The starting design is a 117-residue nanobody that sits against a loop-rich surface of its target, a phosphodiester glycosidase domain-containing protein from Thermogemmatispora. Its effects on binding, like the structures and contacts described here, are computed from predicted interfaces rather than measured.

Target sequence: MTACQEPINISITGSGTPSPTVITSTDGTSRPLDRWLMLATGVELRYEHWKGPSGNEDTIMITRFDPRRIALRVLYSPSTPHFISDWLKQEKGALAVINGGYFNDQGEATGLVVSDGQVYGSSYSGFGGMLYVDSQGAIHLRSLSQYPYSPGEQLQQATQSSPMLVLPGGKRTQFDADASSNRRTVVAFDKEGRLLFIISPDAAFSLDEFDDLLLASDLNIDVALNLDGGSSTGMYLNAGGQRFGVDSLTPVPIAIVLQPR

Starting nanobody: QVQLVESGGGLVQAGGSLRLSCAASGITVRKNFMAWYRQDPGKQRALVARIFTAGEKVYDDSVKGRFTISRDNAKNTVHLQMNSLKPEDTAVYYCNALDPDTGAEYWGQGTQVTVSS

Computed backbone of the complex, before any changes:
């Protein structure tokens, strides 16, 4: 039984004009579309063409990680924000960088941030979810409406954002989506417990469309959180001696960095 | 030029209701985090309610179940329905907008709500 508001057509293609069968990395190396490339043990990259119900389309960049092989940090620099490319350059040994949650024009997070154990901002108990690292170093993603943050929690890292797109078990959430398209950044876990970073860099989809496409995909999403989007969306992967990515269009004060364990 | 104009404040007896309105121009309420804050005499502004772009709503614990934030995208307005009012709800109420893409924040001039016992 399908209870969606309307049928969703998803088209994932590896070719088309000008949709090539390969994607060129920032160093000039080409990679095939629509398959996982293992760049290092537990570090995978995939590009896909996604097409929405009105024919709007984008090339989605997806990175997938074994969370046991990586450490996650949330970086916070409200007075000196950086483009995602610059965050990558500054963080020695970084495998990947993406943008984090929302912020105001003073660079201050509009929710909770924990960076290396230091707490900034405050949580809103009905607002979205958070990606976090617990006191044991394990990486998690949880709904803050279901499981609020407690100030007594000992978190190593955290960034709050909104909305939760998928709740545990692959269950689509209901939210009041703006119909306008934008650049999108999503963090997720699949049902095998792997961490995913997912961006839609060309502003093709409304958030509601993007959520439907995520669930219709073969990514096997268990839980997913929307991060800041639009001009903030950016991701770089630096692995296997190669660099892939799409930069943010503006400096961001909140970034998520993965480093090897 | 962004402008937020509050209306609907006034004097009401305890147990009564008021509906505050915030008319926005220069921004689209649908694309902003919209909020109501209030300021008690001698205190800083405090969040009362916020509606996020995805429709999630949050409330201060003191108003949960009594106040409801909503938006009307066609009229570009945000509302605060205030029921079961108490004397401690007496404050100046401010409309707030936060653009999640740029971080820009805007405030209205405020509207007085006075609840008599």
């Amino acid at each position: 039984m399908t209870a969606c508001q309307e049928p969703i057509n998803i088209s994932i293609t590896g070719s088309g004009t000008p949709s090539p069968t390969v994607i060129t990395s920032t160093d000039g190396t080409s990679r095939p579309l629509d398959r996982w490339l293992m760049l290092a043990t537990g570090v995978e990259l995939r590009y896909e063409h996604w097409k929405g119900p009105s024919g709007n389309e984008d090339t989605i960049m997806i990175t997938r990680f074994d969370p046991r092989r990586i450490a996650l940090r949330v970086l916070y620099s409200p007075s000196t924000p950086h483009f995602i490319s610059d965050w990558l350059k500054q963080e020695k040994g970084a495998l990947a960088v993406i943008n984090g949650g929302y912020f105001n024009d003073q660079g201050e997070a509009t929710g909770l941030v924990v960076s290396d154990g230091q707490v900034y901002g405050s949580s809103y108990s009905g607002f979205g979810g958070m990606l976090y690292v617990d006191s044991q170093g394990a990486i998690h993603l949880r709904s803050l409406s279901q499981y609020p943050y407690s100030p007594g929690e000992q978190l190593q890292q955290a960034t709050q954002s909104s909305p939760m797109l998928v709740l545990p078990g692959g269950k689509r959430t209901q939210f009041d989506a703006d119909a306008s398209s934008n650049r999108r950044t999503v963090v997720a876990f699949d049902k095998e417990g792997r961490l995913l970073f997912i961006i839609s860099p060309d502003a093709a989809f409304s958030l509601d469309e993007f959520d439907d496409l995520l669930l219709a995909s073969d990514l096997n999403i268990d839980v997913a959180l929307n991060l800041d989007g639009g001009s903030s969306t950016g991701m770089y992967l630096n692995a296997g001696g190669q660099r892939f990515g799409v930069d943010s269009l503006t400096p961001v004060p909140i970034a998520i960095v993965l480093q090897p364990r | 030029q962004v402008q937020l104009v509050e209306s609907g404040g006034g004097l009401v007896q305890a147990g009564g209701s008021l509906r505050l309105s915030c008319a926005a121009s220069g921004i689209t309420v649908r694309k902003n985090f919209m909020a109501w804050y209030r300021q008690d005499p001698g205190k800083q502004r405090a969040l009362v309610a916020r509606i996020f772009t995805a429709g999630e709503k949050v409330y201060d614990d003191s108003v949960k179940g009594r106040f409801t934030i909503s938006r009307d995208n066609a009229k570009n307005t945000v509302h605060l329905q205030m029921n079961s009012l108490k004397p401690e709800d007496t404050a100046v109420y401010y409309c707030n907008a936060l653009d999640p893409d740029t971080g820009a924040e805007y405030w209205g001039q405020g509207t007085q709500v006075t609840v008599s016992s």

Numbering runs sequentially along each chain, not by an antibody scheme. The binder's CDR2 lies against the target's Y124, F127, P163 and F175, with framework L47 also on Y124 and framework R71 forming a salt bridge to the target's D176. In CDR1, R30 reaches the target's A177 and D178, while F33 rests on the target's Y102. CDR3 meets the target at Y102, N104, D105 and T110, and approaches D228.

The first mutant carries K31G in CDR1, and the calculation is indifferent to it. The lysine only grazes the target's D178 and S180, and glycine makes no lasting contact, so this side chain appears to contribute little. The starting sequence remains the working design.

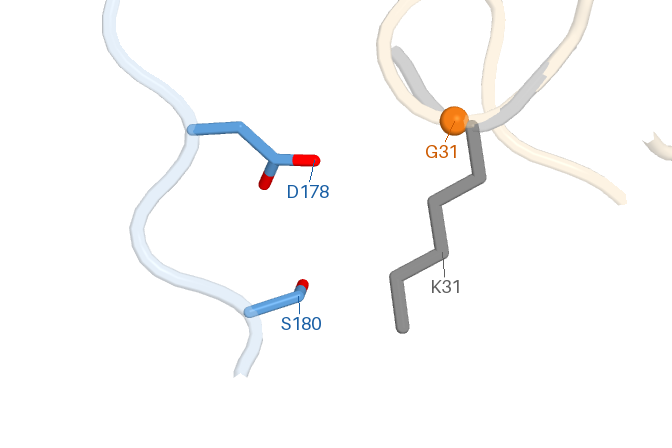
K31G beside the target's D178 and S180, with the old side chain in gray, the new one in orange and target residues in blue. The close-ups each come from a single predicted structure, whose polar contacts are dashed; only those that persist from model to model count as bonds in the text.

D101G, in CDR3, is disfavored by the calculation. The aspartate sits near the target's D228, so removing it might be expected to ease repulsion, yet the mutant cannot be placed confidently on the target. The contacts do not explain this, though the aspartate may help shape its loop.

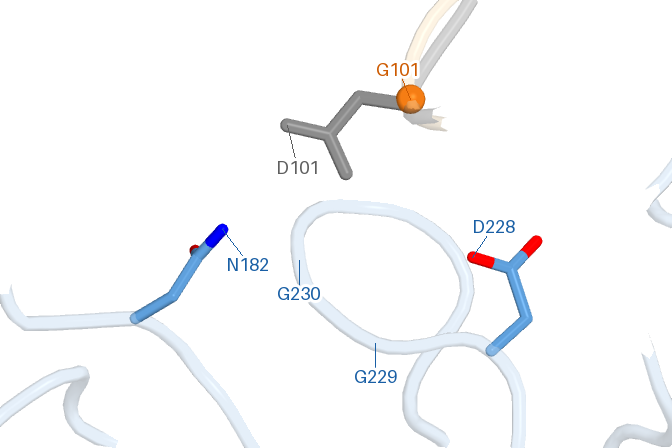
D101G laid onto the earlier design's pose, with the target's N182, D228, G229 and G230.

The calculation favors L98H, also in CDR3. Histidine lies against the target's N104 and T110, as leucine did, and its polar ring may suit these polar neighbors better. Elsewhere, the binder's F33 gains contact with the target's T110, while its V58 loses contact with the target's F127. H98 joins the working design.

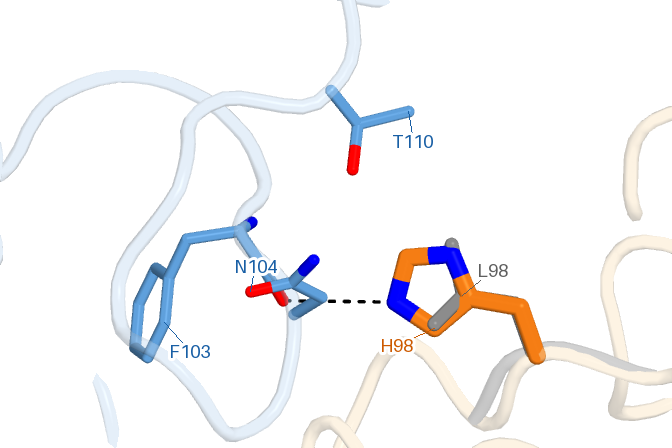
L98H with the target's F103, N104 and T110.

E56D, in CDR2, is strongly disfavored. The glutamate rests on the target's F127 and hydrogen-bonds to the target's S162 and G128 backbone, whereas the aspartate mutant has no reliable pose. Aspartate keeps the charge but is a methylene shorter, so this design may depend on the longer reach.

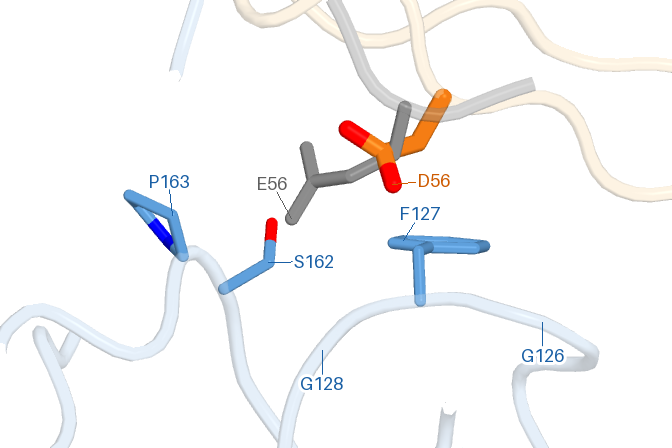
E56D with the target's G126, F127, G128, S162 and P163.

With P100E in CDR3, the calculation sees no real change. Glutamate keeps proline's contact with the target's Y102 and adds a hydrogen bond to it. The binder's V58 also returns to the target's F127, its D101 hydrogen-bonds to the target's N182, and its E105 meets the target's N104. Extra contacts need not add up to a predicted gain, and proline stays.

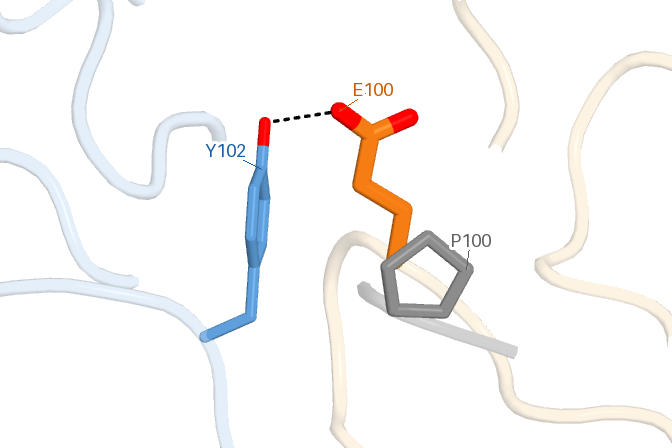
P100E with the target's Y102.

The calculation strongly disfavors F52G in CDR2. The phenylalanine lies against the target's F127, and without it no pose is predicted with confidence. Glycine removes an aromatic pairing and makes the backbone more flexible, either of which could unsettle CDR2.

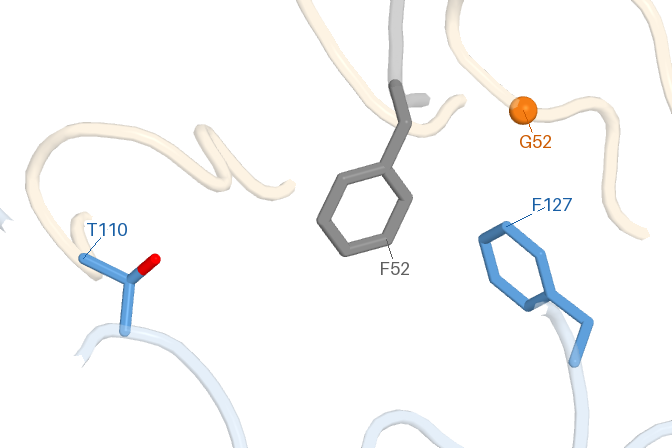
F52G with the target's T110 and F127.

D101N is disfavored by the calculation. Asparagine keeps roughly the shape of aspartate without its charge near the target's D228, but the mutant's placement is uncertain. As with glycine, removing the apparent repulsion does not help, which suggests that the carboxylate has a role the contacts do not reveal.

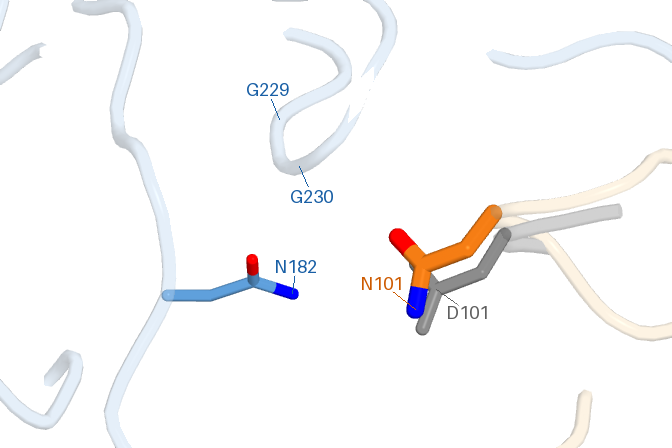
D101N with the target's N182, G229 and G230.

G103K, in CDR3, is favored. Glycine offered only a backbone hydrogen bond to the target's D105. Lysine keeps that bond, lays its chain along the target's F103, N104 and D105, and forms a salt bridge with the target's D228. A long, positive side chain plausibly suits this acidic site, even though the binder's E105 now sits near the like-charged D105 of the target. K103 enters the working design.

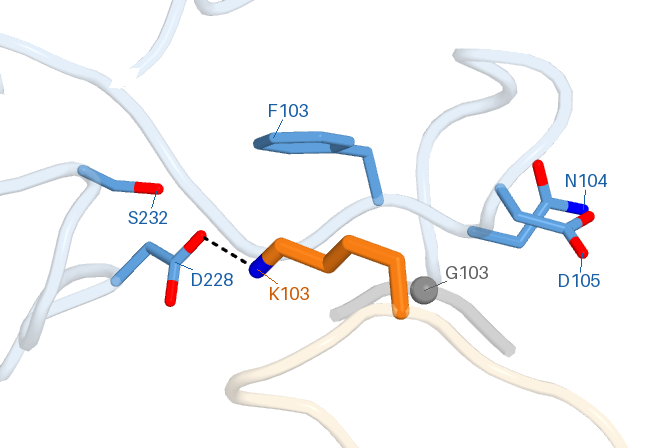
G103K with the target's F103, N104, D105, D228 and S232.

A54W, in CDR2, is strongly favored by the calculation. Alanine touched the target's P163 and made a backbone hydrogen bond with the target's D176. Tryptophan keeps both and spreads onto the target's Y102, S162, F175 and L207, suggesting that its broad ring fills a largely hydrophobic site that alanine left open.

The pose also shifts. The binder's R30, T53 and V58 gain contacts with the target's A179, D178 and F127, respectively, with T53 making a hydrogen bond. The binder's F33 leaves the target's T110, its R50 loses a hydrogen bond to the target's Y124, and its R71 loses the salt bridge to the target's D176. W54 is carried forward in the working design.

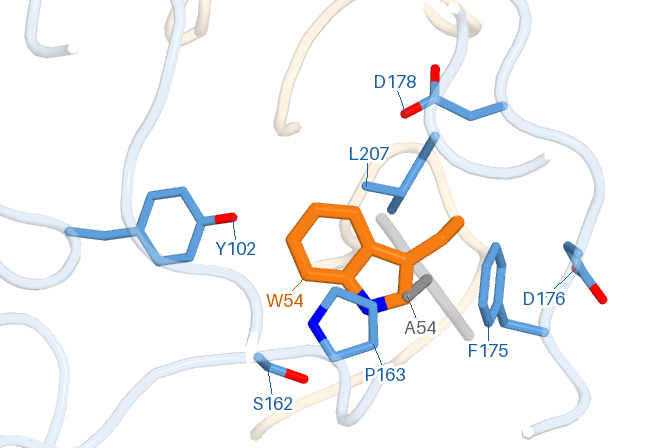
A54W with the target's Y102, S162, P163, F175, D176, D178 and L207.

The calculation disfavors D101L. In the shifted pose, the aspartate rests on the target's N182 and hydrogen-bonds through its backbone to the target's S231. Leucine preserves these interactions and also touches the target's G230, while the binder's R30 slips off the target's A179. These small changes hardly explain the result, but glycine, asparagine and leucine all lack the negative charge, which may be what matters.

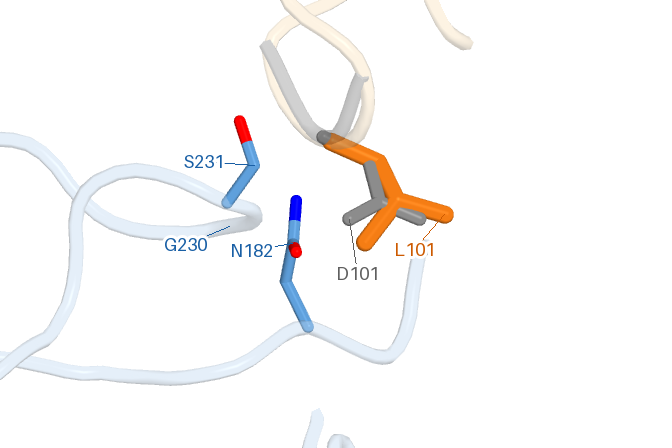
D101L with the target's N182, G230 and S231.

R30M, in CDR1, is neither favored nor disfavored. Arginine leans on the target's A179, whereas methionine finds no stable partner. That contact seems dispensable, and the working design keeps R30.

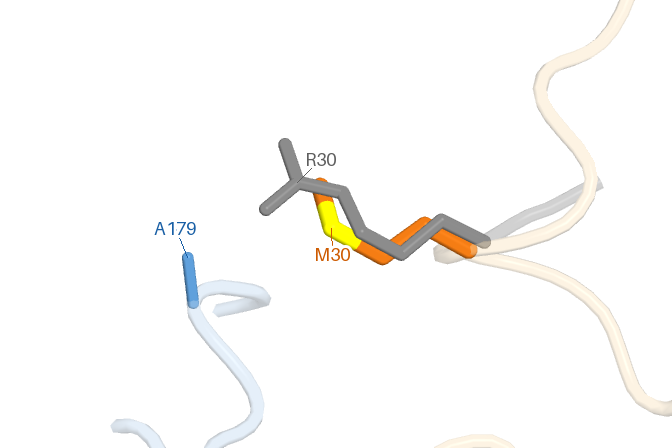
R30M with the target's A179.

The reversion K103G is strongly disfavored by the calculation. By now the lysine lies against the target's F103 and S232, hydrogen-bonds to S232 and the G229 backbone, and pairs with D228. Glycine gives all this up and merely brushes the target's S231. Elsewhere, the binder's R30 leaves the target's A179, and its K64 gains a hydrogen bond to the target's S125 backbone. The result supports reading the lysine as an anchor for CDR3.

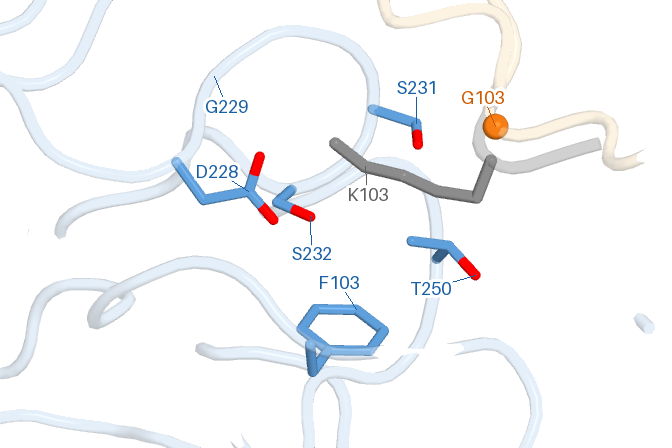
K103G with the target's F103, D228, G229, S231, S232 and T250.

For E105D in CDR3, the calculation shows no preference. Either acid sits against the target's D105, so shortening the side chain leaves the like-charge pairing in place. The hydrogen bond from the binder's K64 to the target's S125 backbone appears again, without evident benefit, and E105 stays.

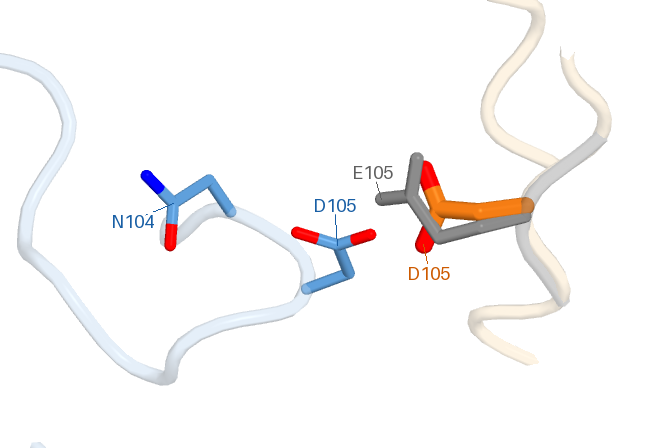
E105D with the target's N104 and D105.

Y59R, in CDR2, comes out about level with the working design. Tyrosine and arginine each only skim the target's Y124, so the position is probably too peripheral for this change in chemistry to matter. The substitution is not kept.

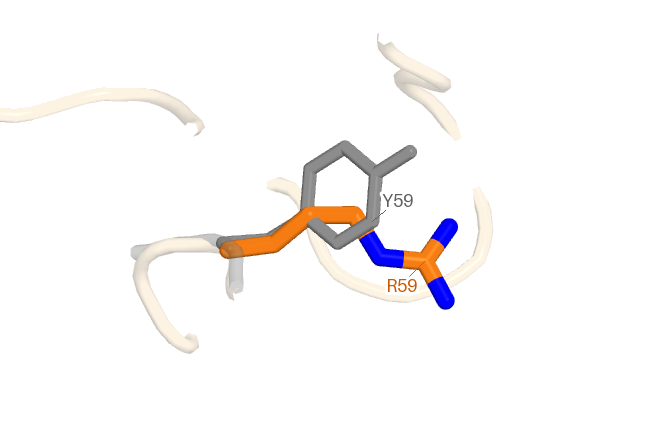
Y59R, with no target residue close enough to be drawn.

F33W, in CDR1, is strongly disfavored. Both rings rest on the target's Y102, but with tryptophan, the binder's D101 loses its backbone-to-backbone hydrogen bond with the target's S231, and its K103 loses hydrogen bonds to the target's G229 and S232. The larger ring may push CDR3 out of position, so a substitution can keep its own contact and still cost others.

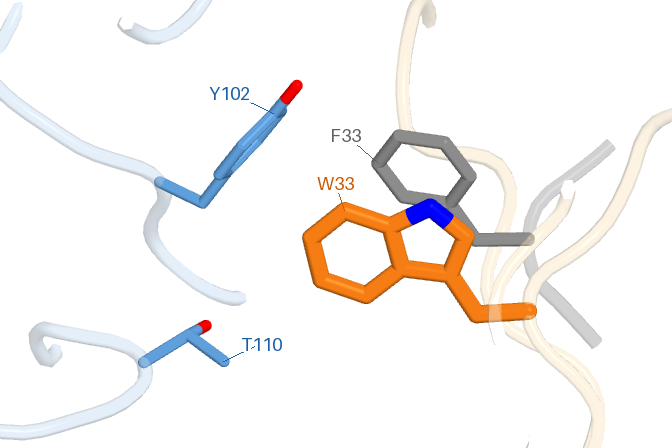
F33W with the target's Y102 and T110.

E56D, now made alongside K103 and W54, is roughly neutral in the calculation. Aspartate keeps the contact with the target's F127 and the hydrogen bond to the target's S162, but loses the bond to the G128 backbone. The binder's W54 gains a hydrogen bond to the target's S162, and its R71 regains the salt bridge with the target's D176. The same substitution was strongly disfavored earlier, so the added anchors may make glutamate's reach less critical. E56 is retained.

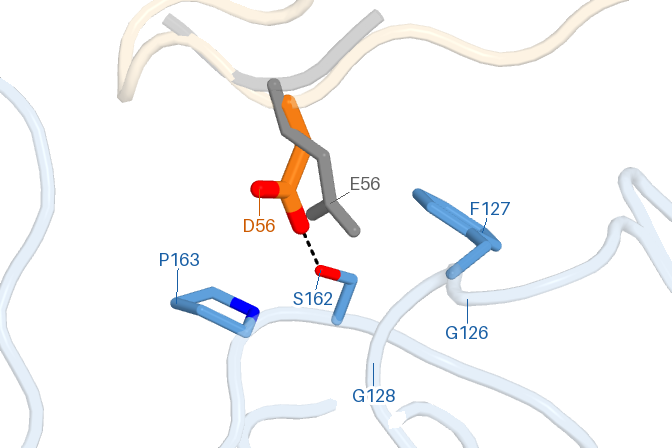
E56D with the target's G126, F127, G128, S162 and P163.

The calculation treats E105Y as about equal to the working design. Tyrosine removes the like-charge pairing and lies against the target's N104 and D105, while the binder's K64 again bonds to the target's S125 backbone. With glutamate, aspartate and tyrosine faring alike, that repulsion seems to cost little, and the substitution is not adopted.

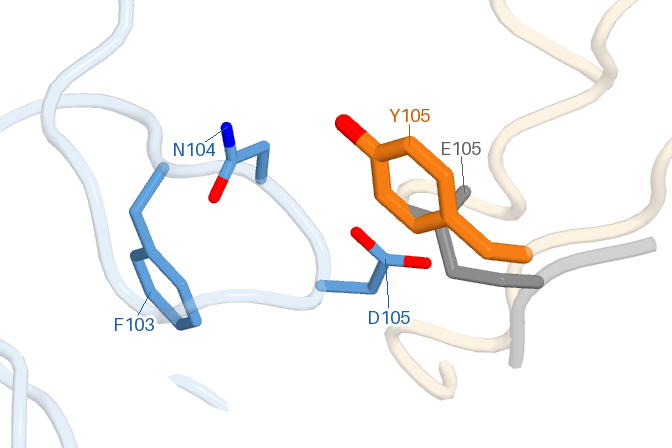
E105Y with the target's F103, N104 and D105.

The best design overall carries L98H, G103K and A54W. The calculation strongly favors it over the start and predicts its interface with confidence.

Final nanobody: QVQLVESGGGLVQAGGSLRLSCAASGITVRKNFMAWYRQDPGKQRALVARIFTWGEKVYDDSVKGRFTISRDNAKNTVHLQMNSLKPEDTAVYYCNAHDPDTKAEYWGQGTQVTVSS

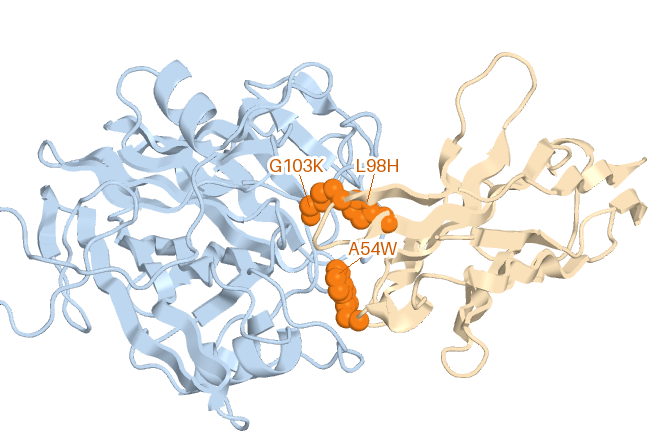
The whole final complex, with the target in pale blue, the binder in pale orange and side chains that differ from the start as orange spheres.

Against this target, the predictions favor a binder anchored through CDR2 and CDR3. Binder position 54 wants a large aromatic side chain against the target's Y102, P163, F175 and L207, and position 103 wants a long, positive one that reaches the target's D228. Around these, the predictions favor the binder's F52 on the target's F127, its F33 on the target's Y102, and aspartate at binder position 101. Glutamate is the safer acid at position 56, near the target's S162 and G128. Histidine was favored over leucine at position 98, although it is not among the final pose's main contacts.

Binder positions 30, 31, 59, 100 and 105 tolerate the substitutions tried, without predicted gain. The calculation argues against glycine at 52 or 103, against enlarging F33 to tryptophan, and against removing the charge of the binder's D101 simply because it looks repulsive.